A helical minibinder against an HPP family protein

A phenylalanine, set on a helix among leucine and methionine side chains, was the most distinctive residue of this site on an HPP family protein from Alteromonadaceae. Every structure and outcome described here was computed, and none was checked by experiment.

Target sequence: MYTATDLMTTELNALSLKASIFDAIQLSKDNNIRNIPVVDDQGHLLGVISQKSLFNKTMHMLALYGTEYSVKLEQETSVKEVLETDYLTAQESTSLDDIIPLFKGNNHGCLPVIDADNKLKGFITSGNFVDFCERLLLNNQLITSPAV

Starting binder, 70 residues: NNEEDEEEREENEEMYRRLVRKYEEQIRQRIRRRFEEEGEEDEEELEAEIAAEIAEMRREMAADFERFFQ

The predicted pose of the binder on its target:
Amino acid sequence: MYTATDLMTTELNALSLKASIFDAIQLSKDNNIRNIPVVDDQGHLLGVISQKSLFNKTMHMLALYGTEYSVKLEQETSVKEVLETDYLTAQESTSLDDIIPLFKGNNHGCLPVIDADNKLKGFITSGNFVDFCERLLLNNQLITSPAV
Amino acid sequence: NNEEDEEEREENEEMYRRLVRKYEEQIRQRIRRRFEEEGEEDEEELEAEIAAEIAEMRREMAADFERFFQ
């Protein structure tokens, strides 16, 4: 039986509430990611930032500030202003059968994985499903070609 | 694959057009409110200022869209 731990990425590109939207935009671009988890100093999940929410925010700032808009305003704007808290999560023990509907129910293509204390343990995206399928195919070849 | 990339591009462009319309309306309302607060009644000057600011805003918004979604 497969669980969230078999799918999830554990090398996380997380931010703290001390981060600016400038930091979030840079992290998204530098790592080619569309969703960024935000955690407290103890690793508890506080929310998620999407690339689309960041874009909506910068469009709003352009409209509001006009010619006074600059990258400095992005550096001064907290990620709190774009933090999304209405998302579905999984636990490490959540079965693959239950993960699929949770993932499809989050319209942004991400599913945070937390423990019982709400500490962030991993993150699932569509790329994780592709990587998992690749590993299943490799494992099937190893099973049908006995090693030792 | 190309079909999924094309669909995502179309979704981003639809979002962009919706946001442009939304924020253009906010710009119009802001400029109108300022004219009313200043007691300005010249409708031709109002429309000229709105048009100029929207044109500049559209250039900046297009550059911002390219920055995010190239």
């Amino acid at each position: 039986m497969y669980t969230a731990t078999d799918l999830m990425t554990t090398e996380l590109n997380a931010l703290s509430l001390k981060a600016s939207i400038f930091d979030a935009i840079q992290l998204s671009k530098d790592n080619n990611i569309r969703n960024i988890p935000v955690v407290d100093d103890q690793g508890h999940l506080l929310g998620v930032i999407s690339q689309k929410s960041l874009f909506n925010k910068t469009m709003h700032m352009l409209a509001l500030y006009g010619t006074e808009y600059s990258v400095k305003l992005e550096q001064e704007t907290s990620v709190k202003e774009v933090l999304e808290t209405d998302y579905l999560t999984a636990q490490e023990s959540t079965s693959l059968d239950d993960i699929i509907p949770l993932f499809k129910g989050n319209n942004h293509g991400c599913l945070p994985v937390i423990d019982a204390d709400n500490k962030l343990k991993g993150f699932i995206t569509s790329g994780n499903f592709v990587d998992f399928c690749e590993r299943l195919l490799l494992n099937n070849q190893l099973i049908t070609s006995p090693a030792v | 694959n190309n079909e999924e990339d094309e669909e995502e591009r179309e979704e981003n462009e639809e979002m962009y057009r919706r946001l442009v319309r939304k924020y253009e309306e906010q710009i119009r309302q802001r400029i109108r409110r300022r004219f009313e607060e200043e007691g300005e009644e010249d409708e031709e000057e109002l429309e000229a200022e709105i048009a100029a600011e929207i044109a500049e805003m559209r250039r900046e918004m297009a550059a911002d869209f390219e920055r995010f979604f190239q």

That phenylalanine was the target's Phe55. The binder surrounded it with Met15, Tyr16 and Leu19 from helix 1 and Asp64, Phe65, Phe68 and Phe69 from helix 2. The nonpolar surface continued over the target's Met59, Leu62 and Ala63, with salt bridges to its Arg34 and Glu74 at the edges. Each step mutated the binder and was compared with the incumbent, the best design up to that point.

1. Tyr23Val + Asp64Phe + Arg67Leu was predicted to impair binding severely. The variant could not be placed reliably on the target. Binder residues Tyr23 and Asp64 had hydrogen-bonded to the target's Asn56 and Thr58, respectively, and Arg67 had paired with its Glu74. None of the nonpolar replacements could supply those bonds.

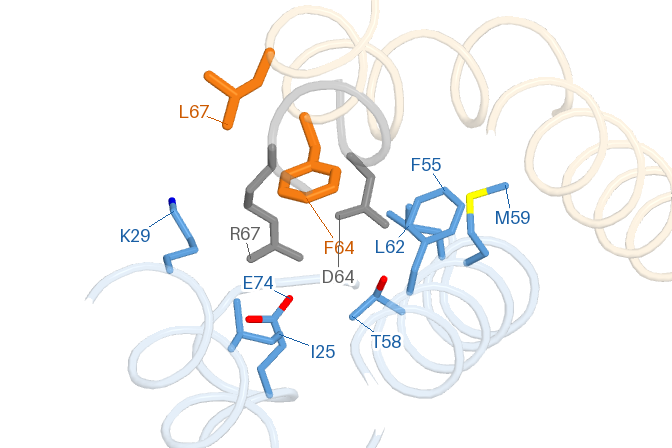
Asp64Phe and Arg67Leu overlaid on the earlier pose, with old side chains gray, new ones orange and target residues, including Phe55, Thr58 and Glu74, blue. Each close-up shows one of several predicted models, with close polar atoms joined by dashes; a bond that most other predictions lack is treated as absent in the text.

2. With Ile27Val + Arg30Gln + Phe69Arg, predicted binding fell sharply. No dependable complex emerged. In helix 1, Ile27 had touched the target's Ala63 and Arg30 had hydrogen-bonded to its backbone, and both were shortened. Phe69 gave way to a charge beside the target's Gln51 and Phe55. Any of these could have done the harm.

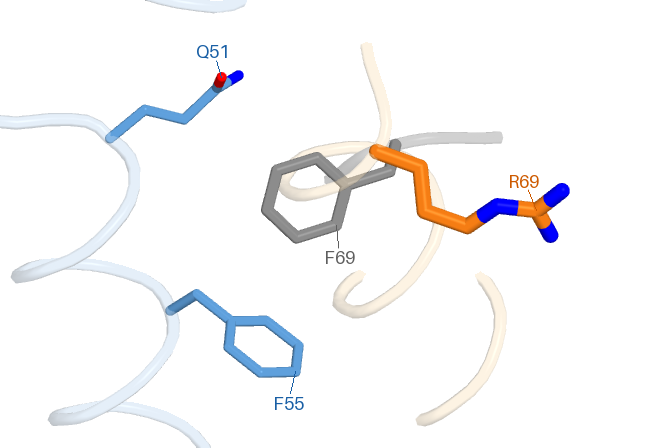
Phe69Arg beside the target's Gln51 and Phe55.

3. Glu3Pro + Tyr23Phe + Met57Leu also brought a large predicted impairment. The binding mode became uncertain. Glu3 had no lasting contact, while Met57 had rested against the target's Leu62. Phenylalanine at 23 kept the ring but lacked the hydroxyl for bonding to the target's Asn56, a plausible cost that was not tested alone.

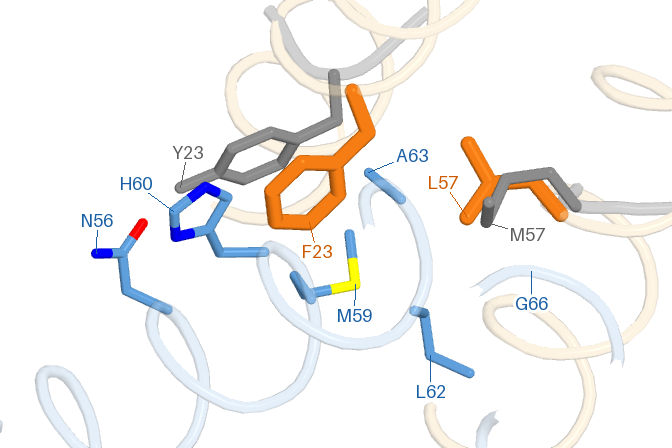
Tyr23Phe and Met57Leu overlaid on the earlier pose, near the target's Asn56, His60 and Leu62.

4. Phe68Val alone was predicted to impair binding greatly. Near the end of helix 2, Phe68 had lain among the target's Ile25, Leu54, Phe55 and Thr58, its backbone hydrogen-bonded to Gln51. With valine, the model found no convincing arrangement. A short, branched side chain probably could not span that hydrophobic pocket.

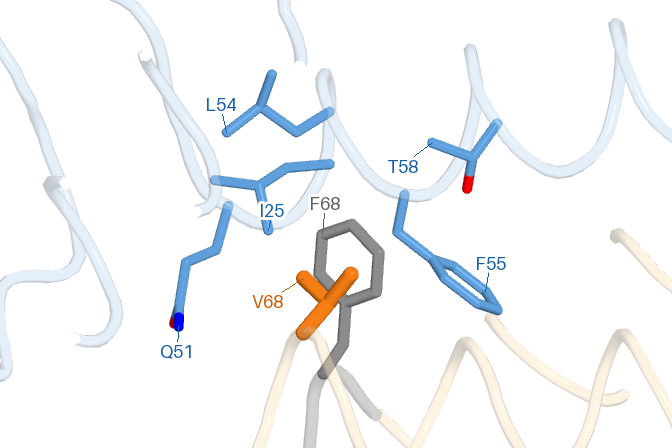
Phe68Val among the target's Ile25, Gln51, Leu54, Phe55 and Thr58.

5. A steep loss of predicted binding followed Leu19Tyr + Lys22Thr + Phe69Gln. The variant's position was unresolved. Leu19 had nestled against the target's Phe55, Asn56 and Met59, where tyrosine may have been too bulky, whereas Lys22 had only grazed Asn56. Glutamine at 69 also removed an aromatic neighbour of the target's Phe55.

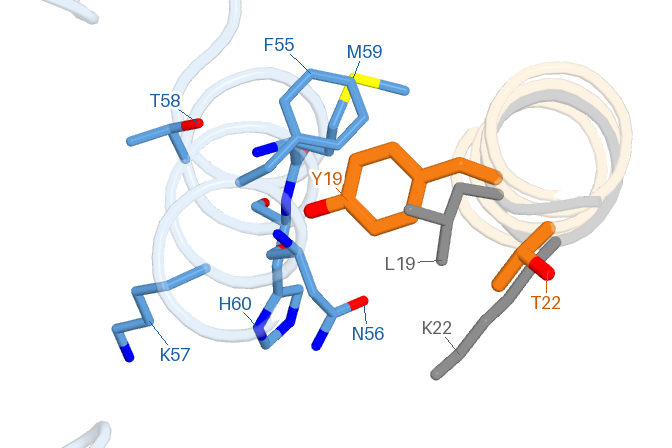
Leu19Tyr and Lys22Thr overlaid on the earlier pose, by the target's Phe55, Asn56 and Met59.

6. Glu13Leu + Met57Leu + Phe68Ile was predicted to impair binding heavily. Again there was no trustworthy complex. Glu13 had been outside the interface, and the change at 57 was conservative. Given step 4, losing the ring at 68 was the likeliest cause.

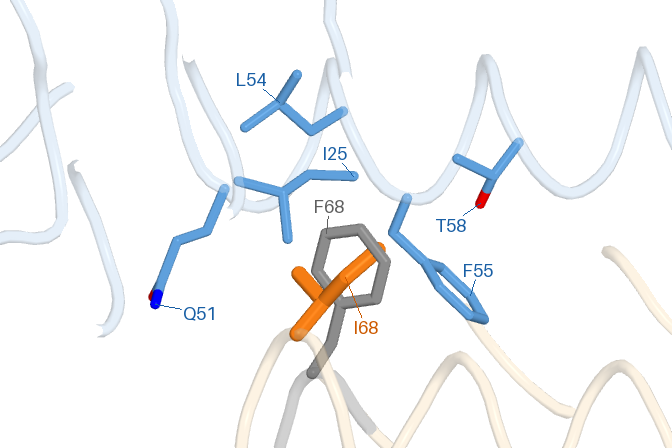
Phe68Ile with the target's Ile25, Leu54, Phe55 and Thr58.

7. For Leu19Phe, the prediction was a major impairment of binding. The new ring still met the target's Asn56 and Met59 and reached His60, but the contact with Phe55 was gone. Together with the tyrosine in step 5, this suggested that leucine's compact shape fitted here better than an aromatic ring.

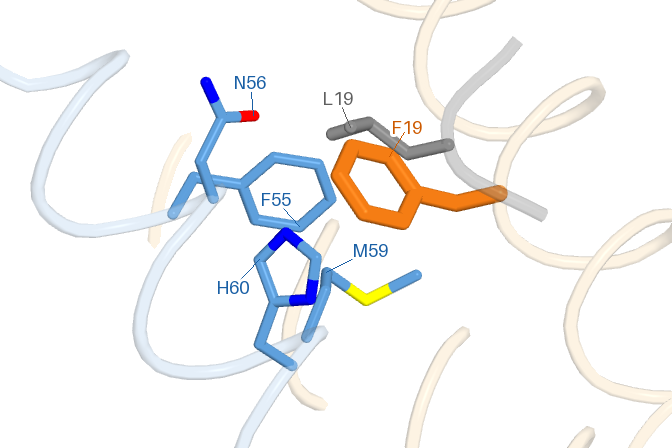
Leu19Phe against the target's Phe55, Asn56, Met59 and His60.

8. Tyr16Phe + Gln26Glu + Phe65Arg left predicted binding far weaker. The model could not settle on a placement. Tyr16 had covered the target's Phe55 and Met59, and Gln26 had just brushed its His60. Arginine at 65 replaced a ring next to the target's Phe55 with a charge, chemically the harshest change, though its share was not separable.

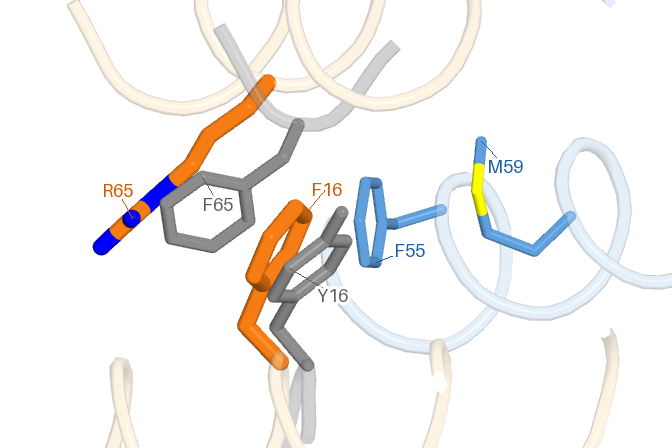
Tyr16Phe and Phe65Arg around the target's Phe55 and Met59.

9. Phe68Ile, now on its own, was predicted to impair binding severely. Isoleucine kept the target's Ile25 and Phe55 and the backbone bond to Gln51, but no longer reached Leu54 or Thr58. Elsewhere, the binder's Tyr16 and Leu19 lost the target's Met59, and Asp64 traded Leu62 for Met59. An underfilled pocket apparently disturbed the seating of both helices.

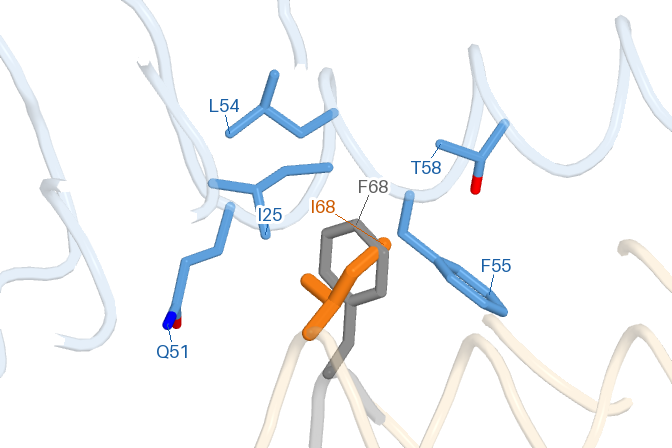
Phe68Ile amid the target's Ile25, Gln51, Leu54, Phe55 and Thr58.

10. Asp64Ile was predicted to impair binding, although less drastically. Isoleucine lay against the target's Phe55, Thr58, Met59 and Leu62, and the binder's Glu11 gained a salt bridge to the target's Lys52. However, the aspartate's hydrogen bond to Thr58 disappeared. That bond seemed to be worth more than extra hydrophobic contact.

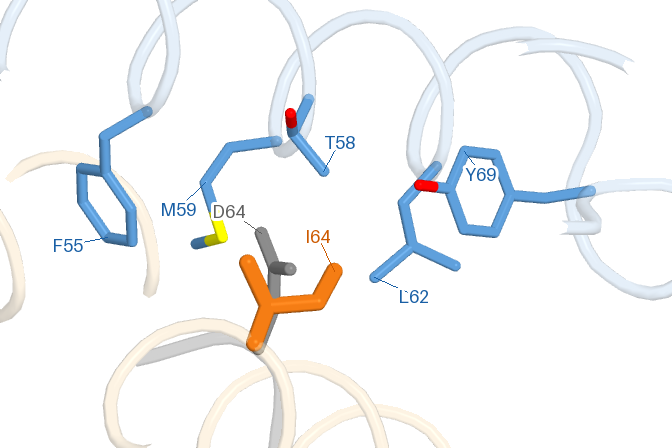
Asp64Ile near the target's Phe55, Thr58, Met59 and Leu62.

11. Predicted binding dropped steeply with Tyr16Met + Arg30Leu + Phe68Arg. No credible docking remained. The mutations removed a ring from beside the target's Phe55 and Met59, gave up the hydrogen bond to its Ala63 backbone, and put a charge in place of the pocket-filling Phe68. Since even nonpolar replacements at 68 had been costly, the arginine was probably sufficient.

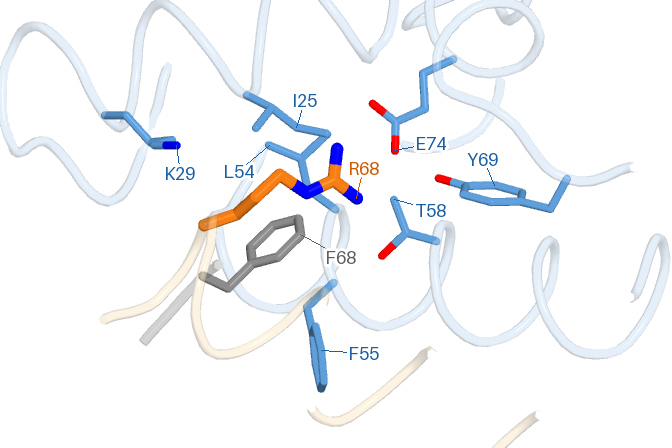
Phe68Arg overlaid on the earlier pose, near the target's Ile25, Leu54, Phe55 and Thr58.

12. Val20Phe + Tyr23Thr + Phe69Met was predicted to impair binding by a wide margin. The complex was poorly defined. Val20, at the fringe of the target's Met59, became much larger, and position 69 lost its ring. Threonine at 23 was probably too short both to bond to the target's Asn56 and to cover its Met59, His60 and Ala63.

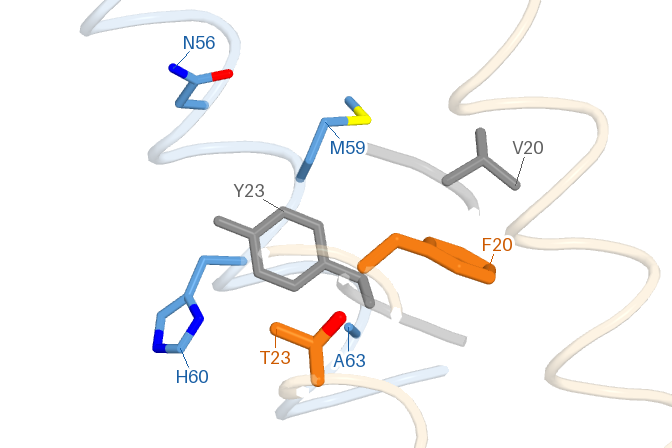
Tyr23Thr and Val20Phe by the target's Asn56, Met59, His60 and Ala63.

13. The forecast for Val20Met + Arg67Tyr + Phe69Asn was likewise a severe impairment. The binder's orientation was left in doubt. Besides lengthening the marginal Val20, these mutations removed the charge that paired with the target's Glu74 and set a small polar residue where Phe69 had met its Gln51 and Phe55. Every Phe69 replacement had fared badly, but always alongside other mutations.

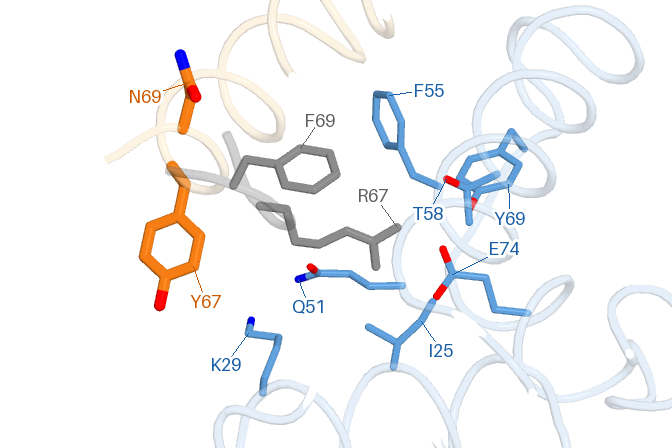
Arg67Tyr and Phe69Asn overlaid on the earlier pose, with the target's Gln51, Phe55 and Glu74.

14. Ile27Phe was predicted to improve binding, and the variant became the incumbent. Like isoleucine, the ring sat against the target's Ala63, whose tiny side chain may have left room for a broader partner. The binder's Arg30 also gained contact with the target's Leu64, and Phe68 with its Gln51, suggesting a snugger overall fit.

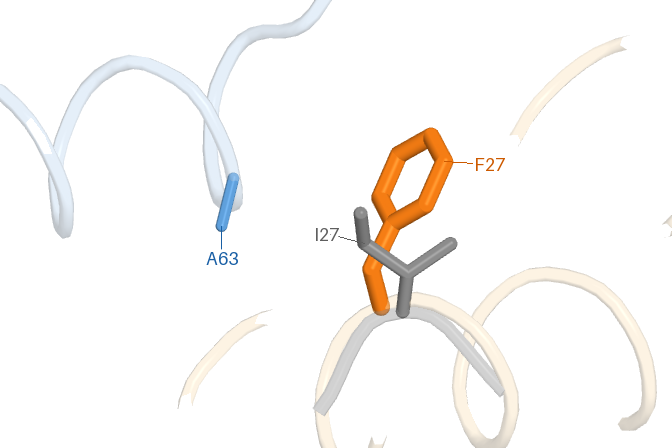
Ile27Phe next to the target's Ala63.

15. Against this new incumbent, Glu56Phe + Asp64Glu + Arg67Glu was predicted to impair binding. The ring at 56 firmed up a faint contact with the target's Thr67, and glutamate at 67 formed a salt bridge with its Lys29 in place of the one to Glu74. Glutamate at 64, however, lost the target's Phe55 and Leu62 and the hydrogen bond to Thr58, while lying near the like charge of Glu74. Those losses may have outweighed the gains.

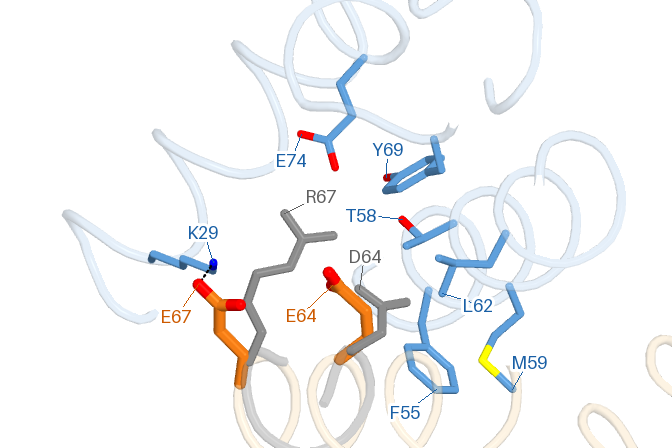
Asp64Glu and Arg67Glu among the target's Lys29, Thr58 and Glu74.

16. Met15Leu + Glu40Asn + Phe68Ile produced a large predicted impairment. Leucine at 15 preserved the contacts with the target's Lys52 and Phe55, and loop position 40 stayed clear of the interface. Isoleucine at 68 lost the target's Ile25, Leu54 and Thr58, and the binder's Tyr23 no longer bonded to Asn56. New contacts with the target's Arg34 and Lys52 did not compensate. Step 9 pointed to Phe68Ile as the main cause.

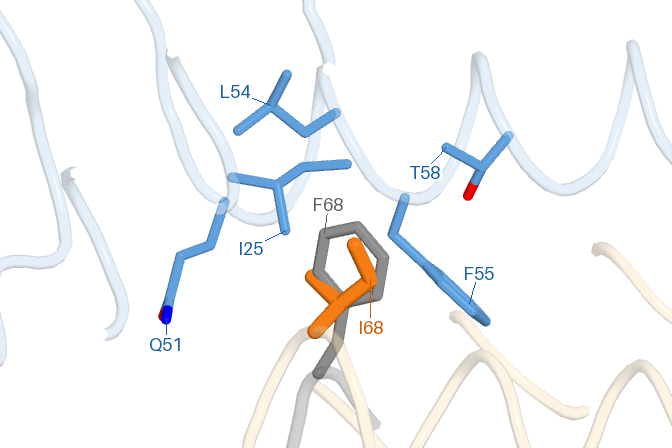
Phe68Ile in relation to the target's Ile25, Gln51, Leu54, Phe55 and Thr58.

17. Arg30Met left predicted binding essentially unchanged, and the incumbent stayed. Arginine had leaned on the target's Leu64, whereas methionine only skimmed Ala63 and Leu64. The binder's Asp64 also came close to the target's Glu74. Position 30, at the rim, appeared to contribute little in this background.

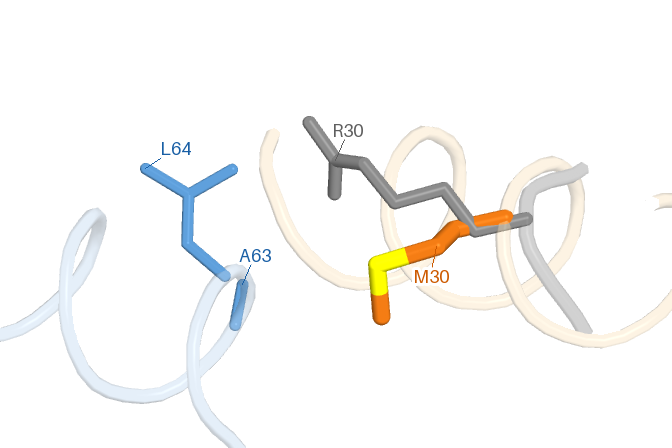
Arg30Met beside the target's Ala63 and Leu64.

18. Glu4Ala + Met15Leu + Met57Leu was predicted to improve binding, and the variant replaced the incumbent. Position 4 made no lasting contact, and Leu15 kept the target's Lys52 and Phe55. Leu57 touched both Leu62 and Ala63 of the target, where the incumbent's methionine had reached only Ala63. The binder's Tyr23 added contact with Asn56, although Phe68 lost its packing against Gln51 and Asp64 sat near the target's Glu74. The less flexible leucines may have helped, but no mutation could be credited individually.

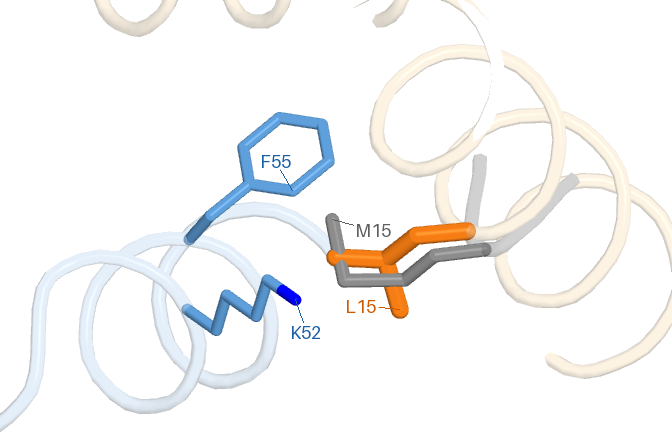
Met15Leu against the target's Lys52 and Phe55.

The design from step 18 was the best overall. It carried Glu4Ala + Met15Leu + Ile27Phe + Met57Leu, had a confidently modelled interface, and was predicted to bind far better than the start.

Final binder: NNEADEEEREENEELYRRLVRKYEEQFRQRIRRRFEEEGEEDEEELEAEIAAEIAELRREMAADFERFFQ

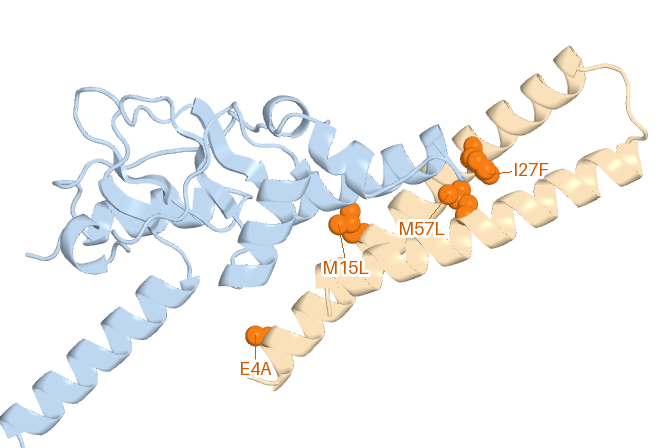
The final complex, with the target pale blue, the binder pale orange and side chains that differ from the start as orange spheres.

The predictions favored a binder that enclosed the target's Phe55 and covered the nonpolar helix face beyond it. The clearest preferences were binder Phe68, filling the pocket by the target's Ile25, Leu54 and Thr58; Leu19, fitting between its Phe55 and Met59; and Asp64, hydrogen-bonding to its Thr58. Phenylalanine at binder position 27 suited the target's Ala63, and leucines at 15 and 57 were favored as part of a combination. The binder's Tyr16, Tyr23, Phe65, Phe69 and Arg67 looked worth keeping, though they were only ever changed in groups, while position 30 tolerated methionine. The changes to avoid were a smaller or charged residue at 68, an aromatic ring at 19, and trading the hydrogen bond at 64 for more hydrophobic bulk.